A binder for glutathione-dependent peroxiredoxin faces a patch of helix, strand and loop where nonpolar side chains lie among lysines and acidic residues. It must bury the greasy groups without leaving charged ones short of water or partners. Nothing here was measured in a laboratory: all structures were computed, and each effect was judged from the predicted interface.

Target sequence: MRKKELQLILIINRRDNMQNYSLLFKDKRVAIFGLPGAFTPTCSSKHLPEYEAMADELLQHVDDIYCVSVNDKFVMDAWANSLNIEKVKTIPDGNGDFTSEILMLVDKSNKGFGKRSWRYSAILKDGVIEKMFIEEGKGHNVPTDYDPYEVSDPKTMLKYLKGE

Starting nanobody sequence: QVQLQESGGGLVQAGGSLRLSCAASGRTEDIYFVGWFRQAPGKEREFVATVDWDGDDTVYADFVKGRFTLSRDNAKNMVYLQMNSLKPEDTAVYYCGALVADPDGGGRSFYNYWGQGTQVTVSS

This is the structural model for those sequences.
């Protein structure tokens, strides 16, 4: 059995006057997941709804669950409302600063999206990565039909959180 | 397994420079990204600079941008932090840290690994 260090890559220096990610995550264990965009197909039909459906089980192990996307607050709020999201919280990363600092910002200009998040999930403790699940093949302008969703799902995260 | 060993710390006067080195060994193909972090006495560990292992995406914390430069020599599995214009508030233990693929995770789950740290002390 390998001993894993509960340490950390973190956090994002604040780039603005309203979003202080270090305060958001301080003294908490949180689940986050990042995805290519609000209102996009896999994000809307699978990723966000699946975390919402499993939120009660996840919240037995973490203090909060955040959906991160390179979209502004108005888009994220409208999207979450359209899906009746109540337990998962959103982080509108419209400038891509958080996503860039966690090295998940990719160019999706071939889809007309600009810079967006690669698909991933993570556990952060005190604002620091405890564990991260990254979909295979991260890159810039990957083929437009390449959008894997295999390890960043809530079942995989819950299995990790339960020590399985 | 990945192993990380920092070196290059020491005592320097304000305005001076140091270059930190992080030697990676073992299964270095498992490294996803690597970087520098620091912890001053009584403070939380904080981000300094990171880069993906195989690419050019380098990110710096706001407080060190312009003074510190991260670089790599992938042929030697080395990561460097060139620190210029040092200030007393830069005094800390500096850690090389990496996000490393978990061998049991099918190459798609990752955990943090840290070196032992190297002390940097900047006198006024």
């Amino acid at each position: 059995m390998r001993k894993k260090e509960l340490q950390l890559i973190l956090i994002i220096n604040r780039r603005d006057n309203m979003q202080n990610y270090s305060l958001l995550f301080k003294d908490k264990r949180v689940a986050i997941f990042g995805l290519p965009g609000a209102f996009t197909p896999t994000c809307s039909s699978k990723h966000l709804p699946e975390y919402e459906a499993m939120a009660d089980e996840l919240l037995q192990h973490v203090d909060d669950i955040y959906c991160v996307s390179v979209n502004d607050k108005f888009v994220m709020d409208a999207w979450a409302n359209s899906l009746n999201i109540e337990k998962v919280k959103t982080i509108p990363d419209g400038n891509g600063d958080f996503t860039s600092e966690i090295l998940m910002l990719v160019d999706k200009s071939n889809k007309g999206f600009g810079k967006r998040s690669w698909r991933y999930s993570a556990i952060l403790k005190d604002g620091v990565i405890e564990k991260m699940f990254i979909e295979e093949g991260k890159g810039h302008n990957v083929p437009t039909d390449y959008d894997p969703y295999e390890v960043s799902d809530p079942k995989t995260m819950l299995k990790y959180l339960k020590g399985e | 397994q990945v192993q990380l060993q920092e070196s290059g710390g020491g005592l320097v006067q304000a305005g001076g420079s140091l270059r930190l080195s992080c030697a990676a060994s073992g299964r270095t193909e498992d490294i996803y990204f690597v970087g520098w972090f620091r912890q001053a006495p009584g403070k939380e560990r904080e981000f300094v600079a990171t880069v993906d292992w195989d690419g050019d995406d380098t990110v710096y914390a706001d407080f060190v941008k312009g003074r510190f430069t991260l670089s790599r020599d992938n042929a030697k599995n080395m990561v460097y932090l060139q620190m210029n214009s040092l200030k007393p508030e830069d005094t800390a233990v500096y850690y090389c840290g990496a996000l490393v693929a978990d061998p049991d995770g099918g190459g798609r789950s990752f955990y943090n690994y840290w070196g032992q740290g190297t002390q940097v002390t900047v006198s006024s």

Residues are numbered sequentially along each chain, without an antibody numbering scheme. Every change was made in the binder, which initially had no reliable modelled pose.

## Variant 1: F110W

F110W enlarged an aromatic residue in CDR3 that had no established contacts. Modelled with the target, the variant seemed a weaker binder than the starting design. Its placement remained uncertain, so the indole ring's effect could not be traced.

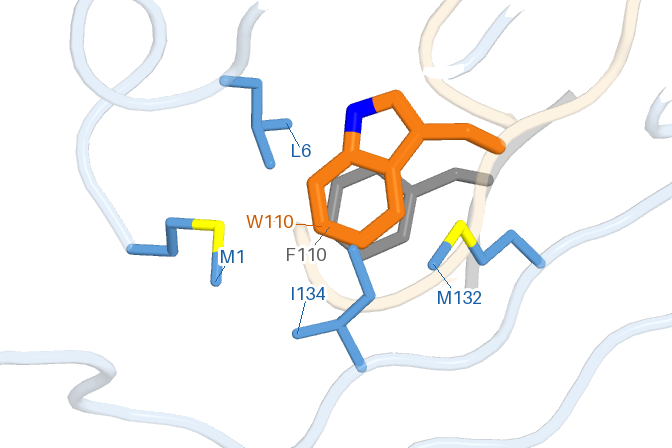
Binder change F110W, with the old side chain in gray, the new one in orange, and target M1, L6, M132 and I134 in blue. In every panel, a dashed line is a polar contact in that particular model; the text goes by what most predictions agree on, which may be fewer bonds.

## Variant 2: D57R

D57R reversed the charge of a CDR2 aspartate with no known partner. The variant was predicted to engage the target less strongly than the starting design. Arginine can pair with acidic groups, but no dependable pose emerged to explain the result.

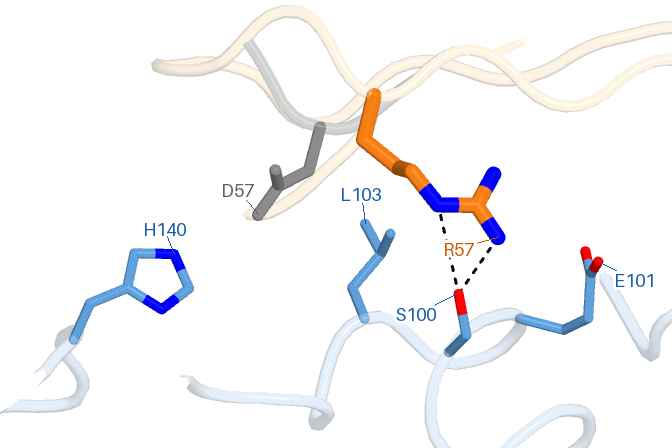
D57R with target S100, E101, L103 and H140.

## Variant 3: Y32F and G107V

Y32F removed a CDR1 hydroxyl, and G107V put a branched side chain on a flexible CDR3 position; neither original residue had defined contacts. Predicted affinity fell below that of the starting design. The complex stayed unresolved, and the two effects could not be separated.

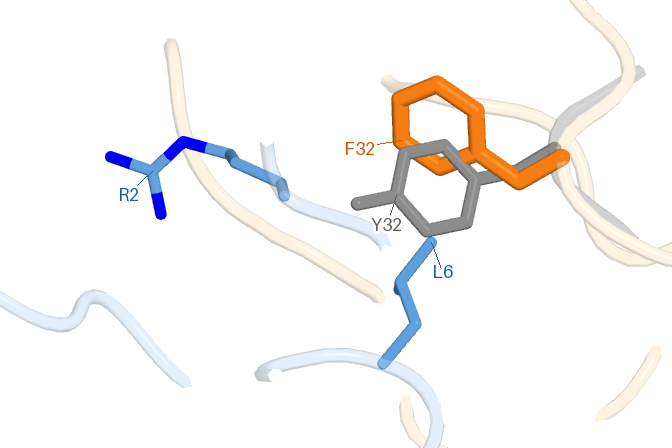
Y32F with target R2 and L6, the old binder overlaid on the new pose.

## Variant 4: N112W

N112W replaced a small CDR3 amide, whose partners were unknown, with a large aromatic ring. This was a predicted setback for binding. The added nonpolar surface brought no credible docking arrangement, leaving the cause open.

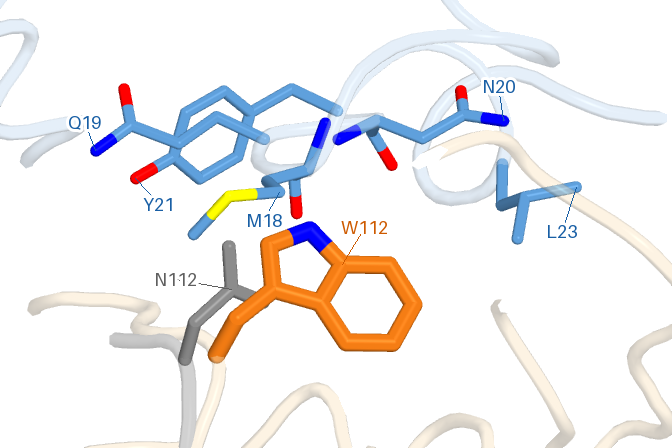
N112W with target M18, Q19, N20, Y21 and L23, the old binder overlaid on the new pose.

## Variant 5: D57E and L99F

D57E lengthened the CDR2 acid, while L99F made a CDR3 leucine aromatic; neither residue had been reliably placed against the target. Interaction was predicted to be disfavoured relative to the starting design. The pose was still uncertain, and neither change could be blamed individually.

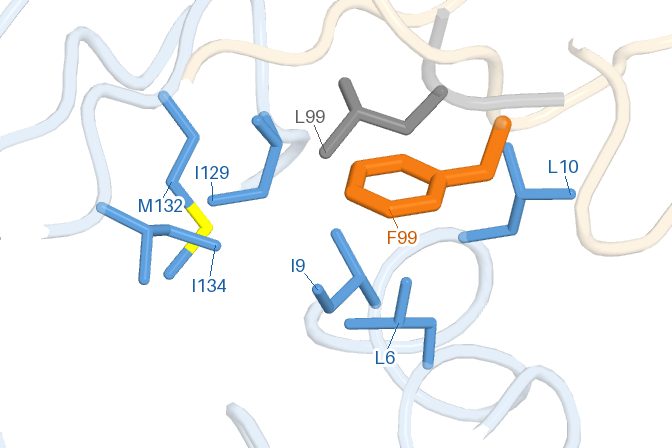
L99F with target L6, I9, L10, I129, M132 and I134.

## Variant 6: L99E

L99E put a negative charge in place of the same leucine, still without assigned contacts. The change was computed to be detrimental to binding. Burying a carboxylate is costly, but without a trustworthy pose that explanation remained a guess.

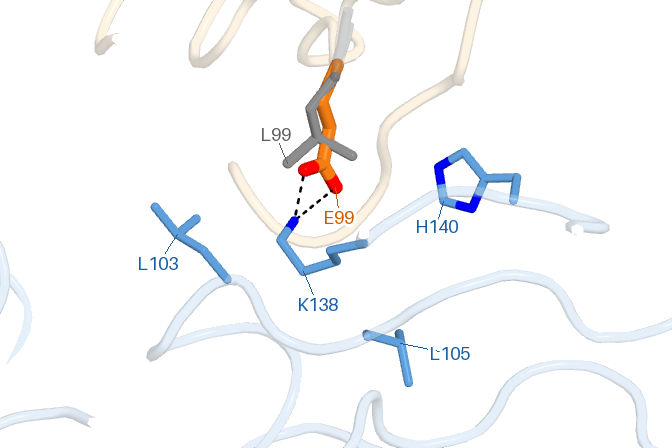
L99E with target L103, L105, K138 and H140, the old binder overlaid on the new pose.

## Variant 7: Y32T and L99K

Y32T removed the CDR1 ring and L99K added a positive charge to CDR3, both at positions lacking defined partners. In the model, this variant appeared to bind more weakly than the starting design. Again it had no settled pose. All three replacements of L99 had fared worse, although only glutamate was tested alone.

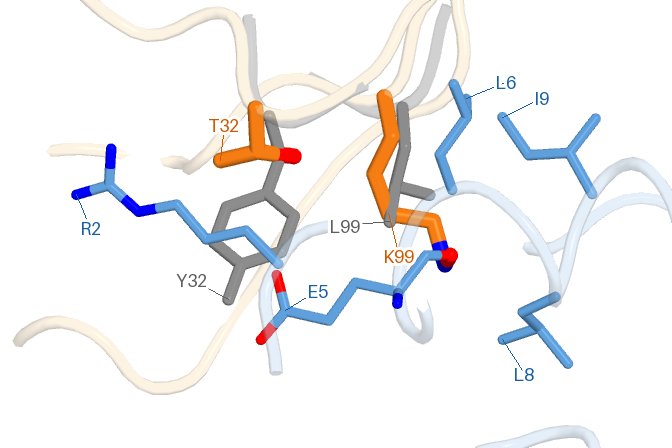
L99K and Y32T with target R2, E5, L6, L8 and I9, the old binder overlaid on the new pose.

## Variant 8: D57L

D57L exchanged the CDR2 aspartate, with no established contacts, for a nonpolar residue of similar size. The variant was expected to hold the target less firmly than the starting design. No reliable contacts appeared that could say why.

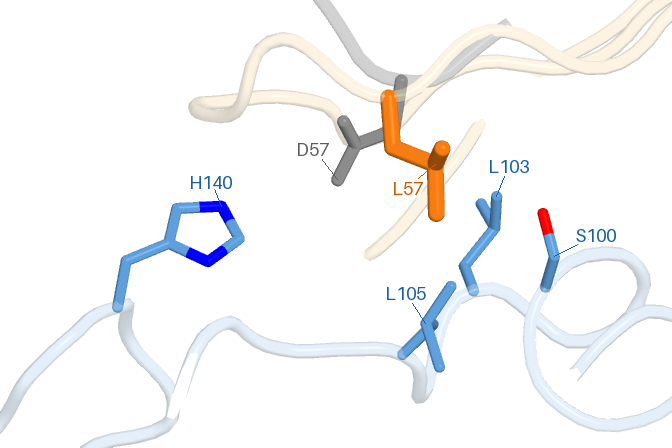
D57L with target S100, L103, L105 and H140.

## Variant 9: F33V and S109L

F33V shrank a CDR1 aromatic residue, and S109L replaced a CDR3 serine with a larger hydrocarbon; the partners of both were unknown. Computed affinity diminished against the starting design. The binder's position stayed undefined, and the loss could be assigned only to the pair.

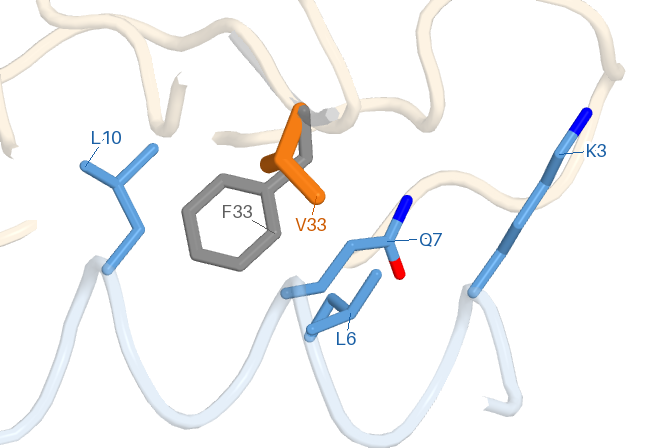
F33V with target K3, L6, Q7 and L10, the old binder overlaid on the new pose.

## Variant 10: D54S and N112M

D54S removed a CDR2 charge, and N112M made a CDR3 position flexible and nonpolar; neither had defined contacts beforehand. Together they were a predicted improvement for binding, and this became the best design so far.

A pose could now be described, in which binder M112 packed against target L8 and binder S54 made no consistent contact. Methionine may have adapted to a surface that the rigid tryptophan tried earlier could not fit. However, neither change was tested alone, and losing the charge may also have mattered.

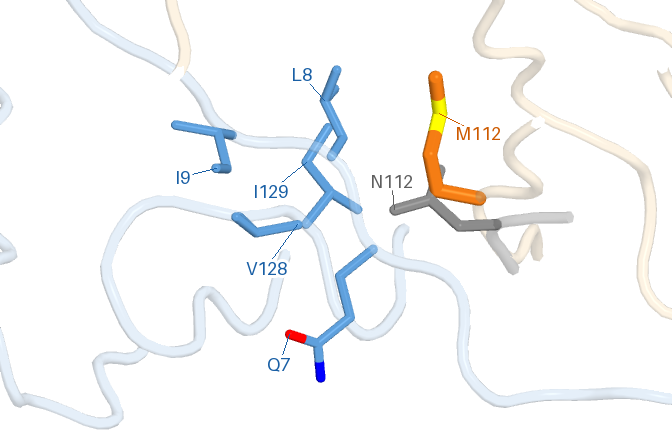
N112M with target Q7, L8, I9, V128 and I129.

## Variant 11: Y32F

Y32F was now tested alone on the best design so far, where the CDR1 tyrosine lay against target M104, I134 and K138. Predicted interaction was essentially unaffected, and the change was not kept.

The pose shifted, and phenylalanine retained M104 and I134 but lost K138. This suggested that the ring's nonpolar packing mattered more than the hydroxyl.

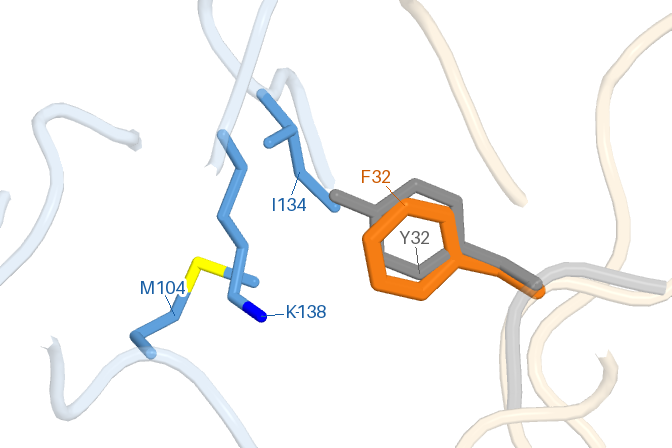
Y32F with target M104, I134 and K138.

## Variant 12: S109L

S109L replaced the CDR3 serine that hydrogen-bonded to target K131 and rested against target F133. For predicted binding, it was severely detrimental compared with the best design so far, and was discarded.

The model could no longer place the binder reliably. Leucine has no hydroxyl to offer a lysine and needs more room, so lost bonding or crowding may have been responsible. The earlier variant containing S109L had also fared worse.

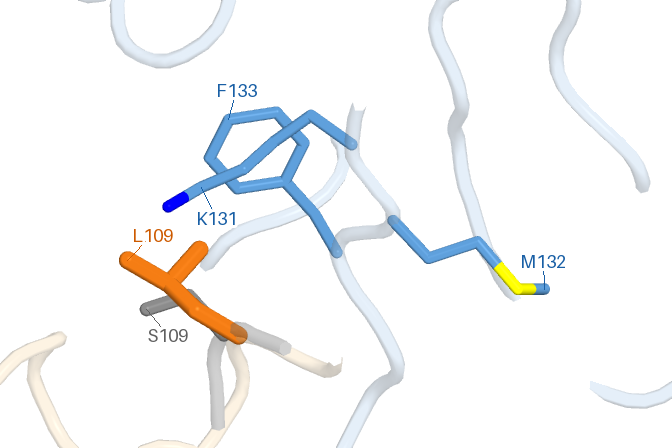
S109L with target K131, M132 and F133.

## Variant 13: Y111T

Y111T shortened a CDR3 residue that hydrogen-bonded to target K131 and packed against both K131 and Y160. The modelled variant seemed a stronger binder than the best design so far, and took its place.

Threonine kept a hydrogen bond to K131 but gave up the packing, and the pose shifted. Binder M112 gained a backbone-to-backbone hydrogen bond with target E130, while framework residues E44 and R45 came against target K26 and V128, respectively. Removing the ring probably let CDR3 settle more closely along the target strand.

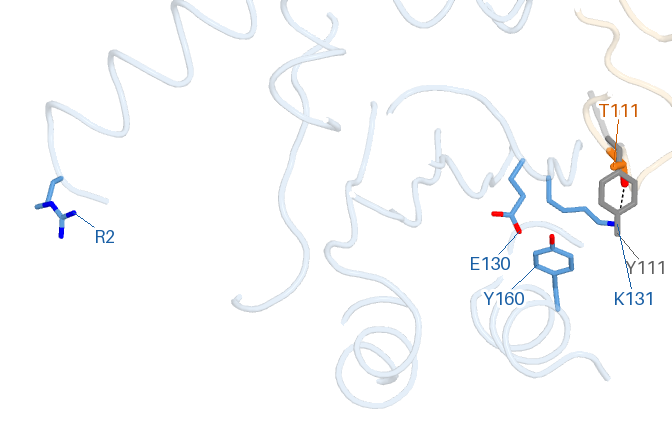
Y111T with target R2, E130, K131 and Y160.

## Variant 14: T50L

T50L replaced a CDR2 threonine that only grazed target E101 and L103. The variant was predicted to engage the target more strongly than the best design so far, and was carried forward.

Leucine also made only light contact, now including target I102, while binder V59 gained packing against target L103. A larger nonpolar side chain plausibly suited this greasy patch, though the benefit may have come indirectly through V59.

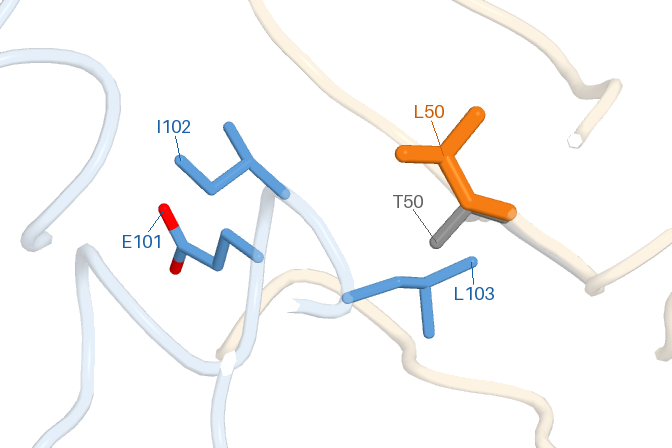
T50L with target E101, I102 and L103.

## Variant 15: D57R

D57R was revisited with the CDR2 aspartate now brushing target L103 and H140. Predicted affinity dropped sharply from the best design so far, and the change was rejected.

Arginine packed against target L105 and hydrogen-bonded to its backbone, and binder E44 no longer lay near the like charge of target D126. However, packing was lost between binder V59 and target E101, and between binder M112 and target E130. The local gain apparently disturbed the wider interface. Leucine and glutamate (the latter alongside L99F) had also fared worse here, so charge alone seemed an incomplete explanation.

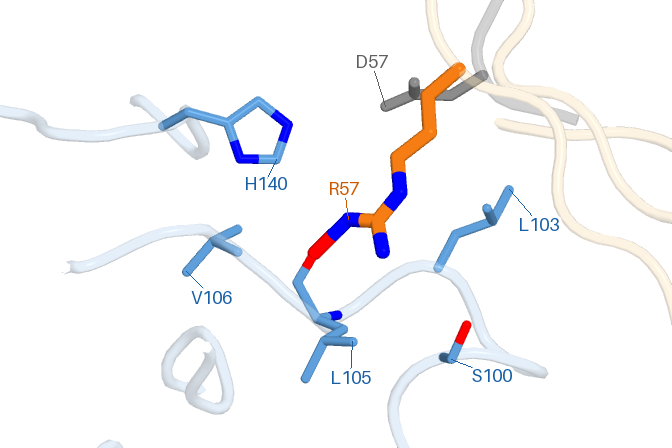
D57R with target S100, L103, L105, V106 and H140.

## The resulting design

The best design overall was variant 14, carrying T50L, D54S, Y111T and N112M. Its predicted binding was far better than the starting design's, although the modelled interface was only moderately confident.

Final sequence: QVQLQESGGGLVQAGGSLRLSCAASGRTEDIYFVGWFRQAPGKEREFVALVDWSGDDTVYADFVKGRFTLSRDNAKNMVYLQMNSLKPEDTAVYYCGALVADPDGGGRSFTMYWGQGTQVTVSS

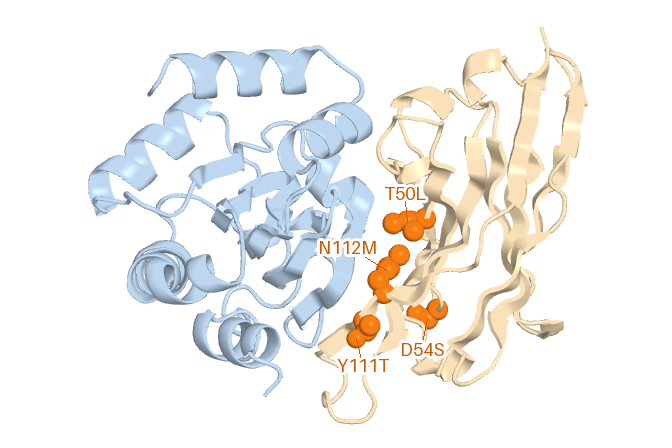
The whole final complex, with the target in pale blue, the binder in pale orange and the changed side chains as orange spheres.

## What the target wants from a binder

The predictions favoured a CDR3 lying along the target strand, with binder R108, F110 and M112 forming backbone hydrogen bonds to target I134, M132 and E130, respectively. Target K131 was best served by polar partners: small hydroxyl residues at binder 109 and 111, and a salt bridge from binder D102.

Nonpolar packing surrounded these bonds. Binder L99 and F110 covered target M132, binder M112 met target I129, and an aromatic ring at binder 32 covered target M104 and I134. Binder F33 and V59 packed against target L103, with leucine preferred to threonine at binder 50. The framework added F47 against target E101, and R45 and W114 against target V128. Binder E44 remained near the acidic target D27 and D126, a possible repulsion that no variant tested directly.

The predictions argued against bulk at binder 109 or 111 and against replacing D57. With less certainty, since those variants lacked reliable poses, they also disfavoured replacing L99 or placing tryptophan at 110 or 112.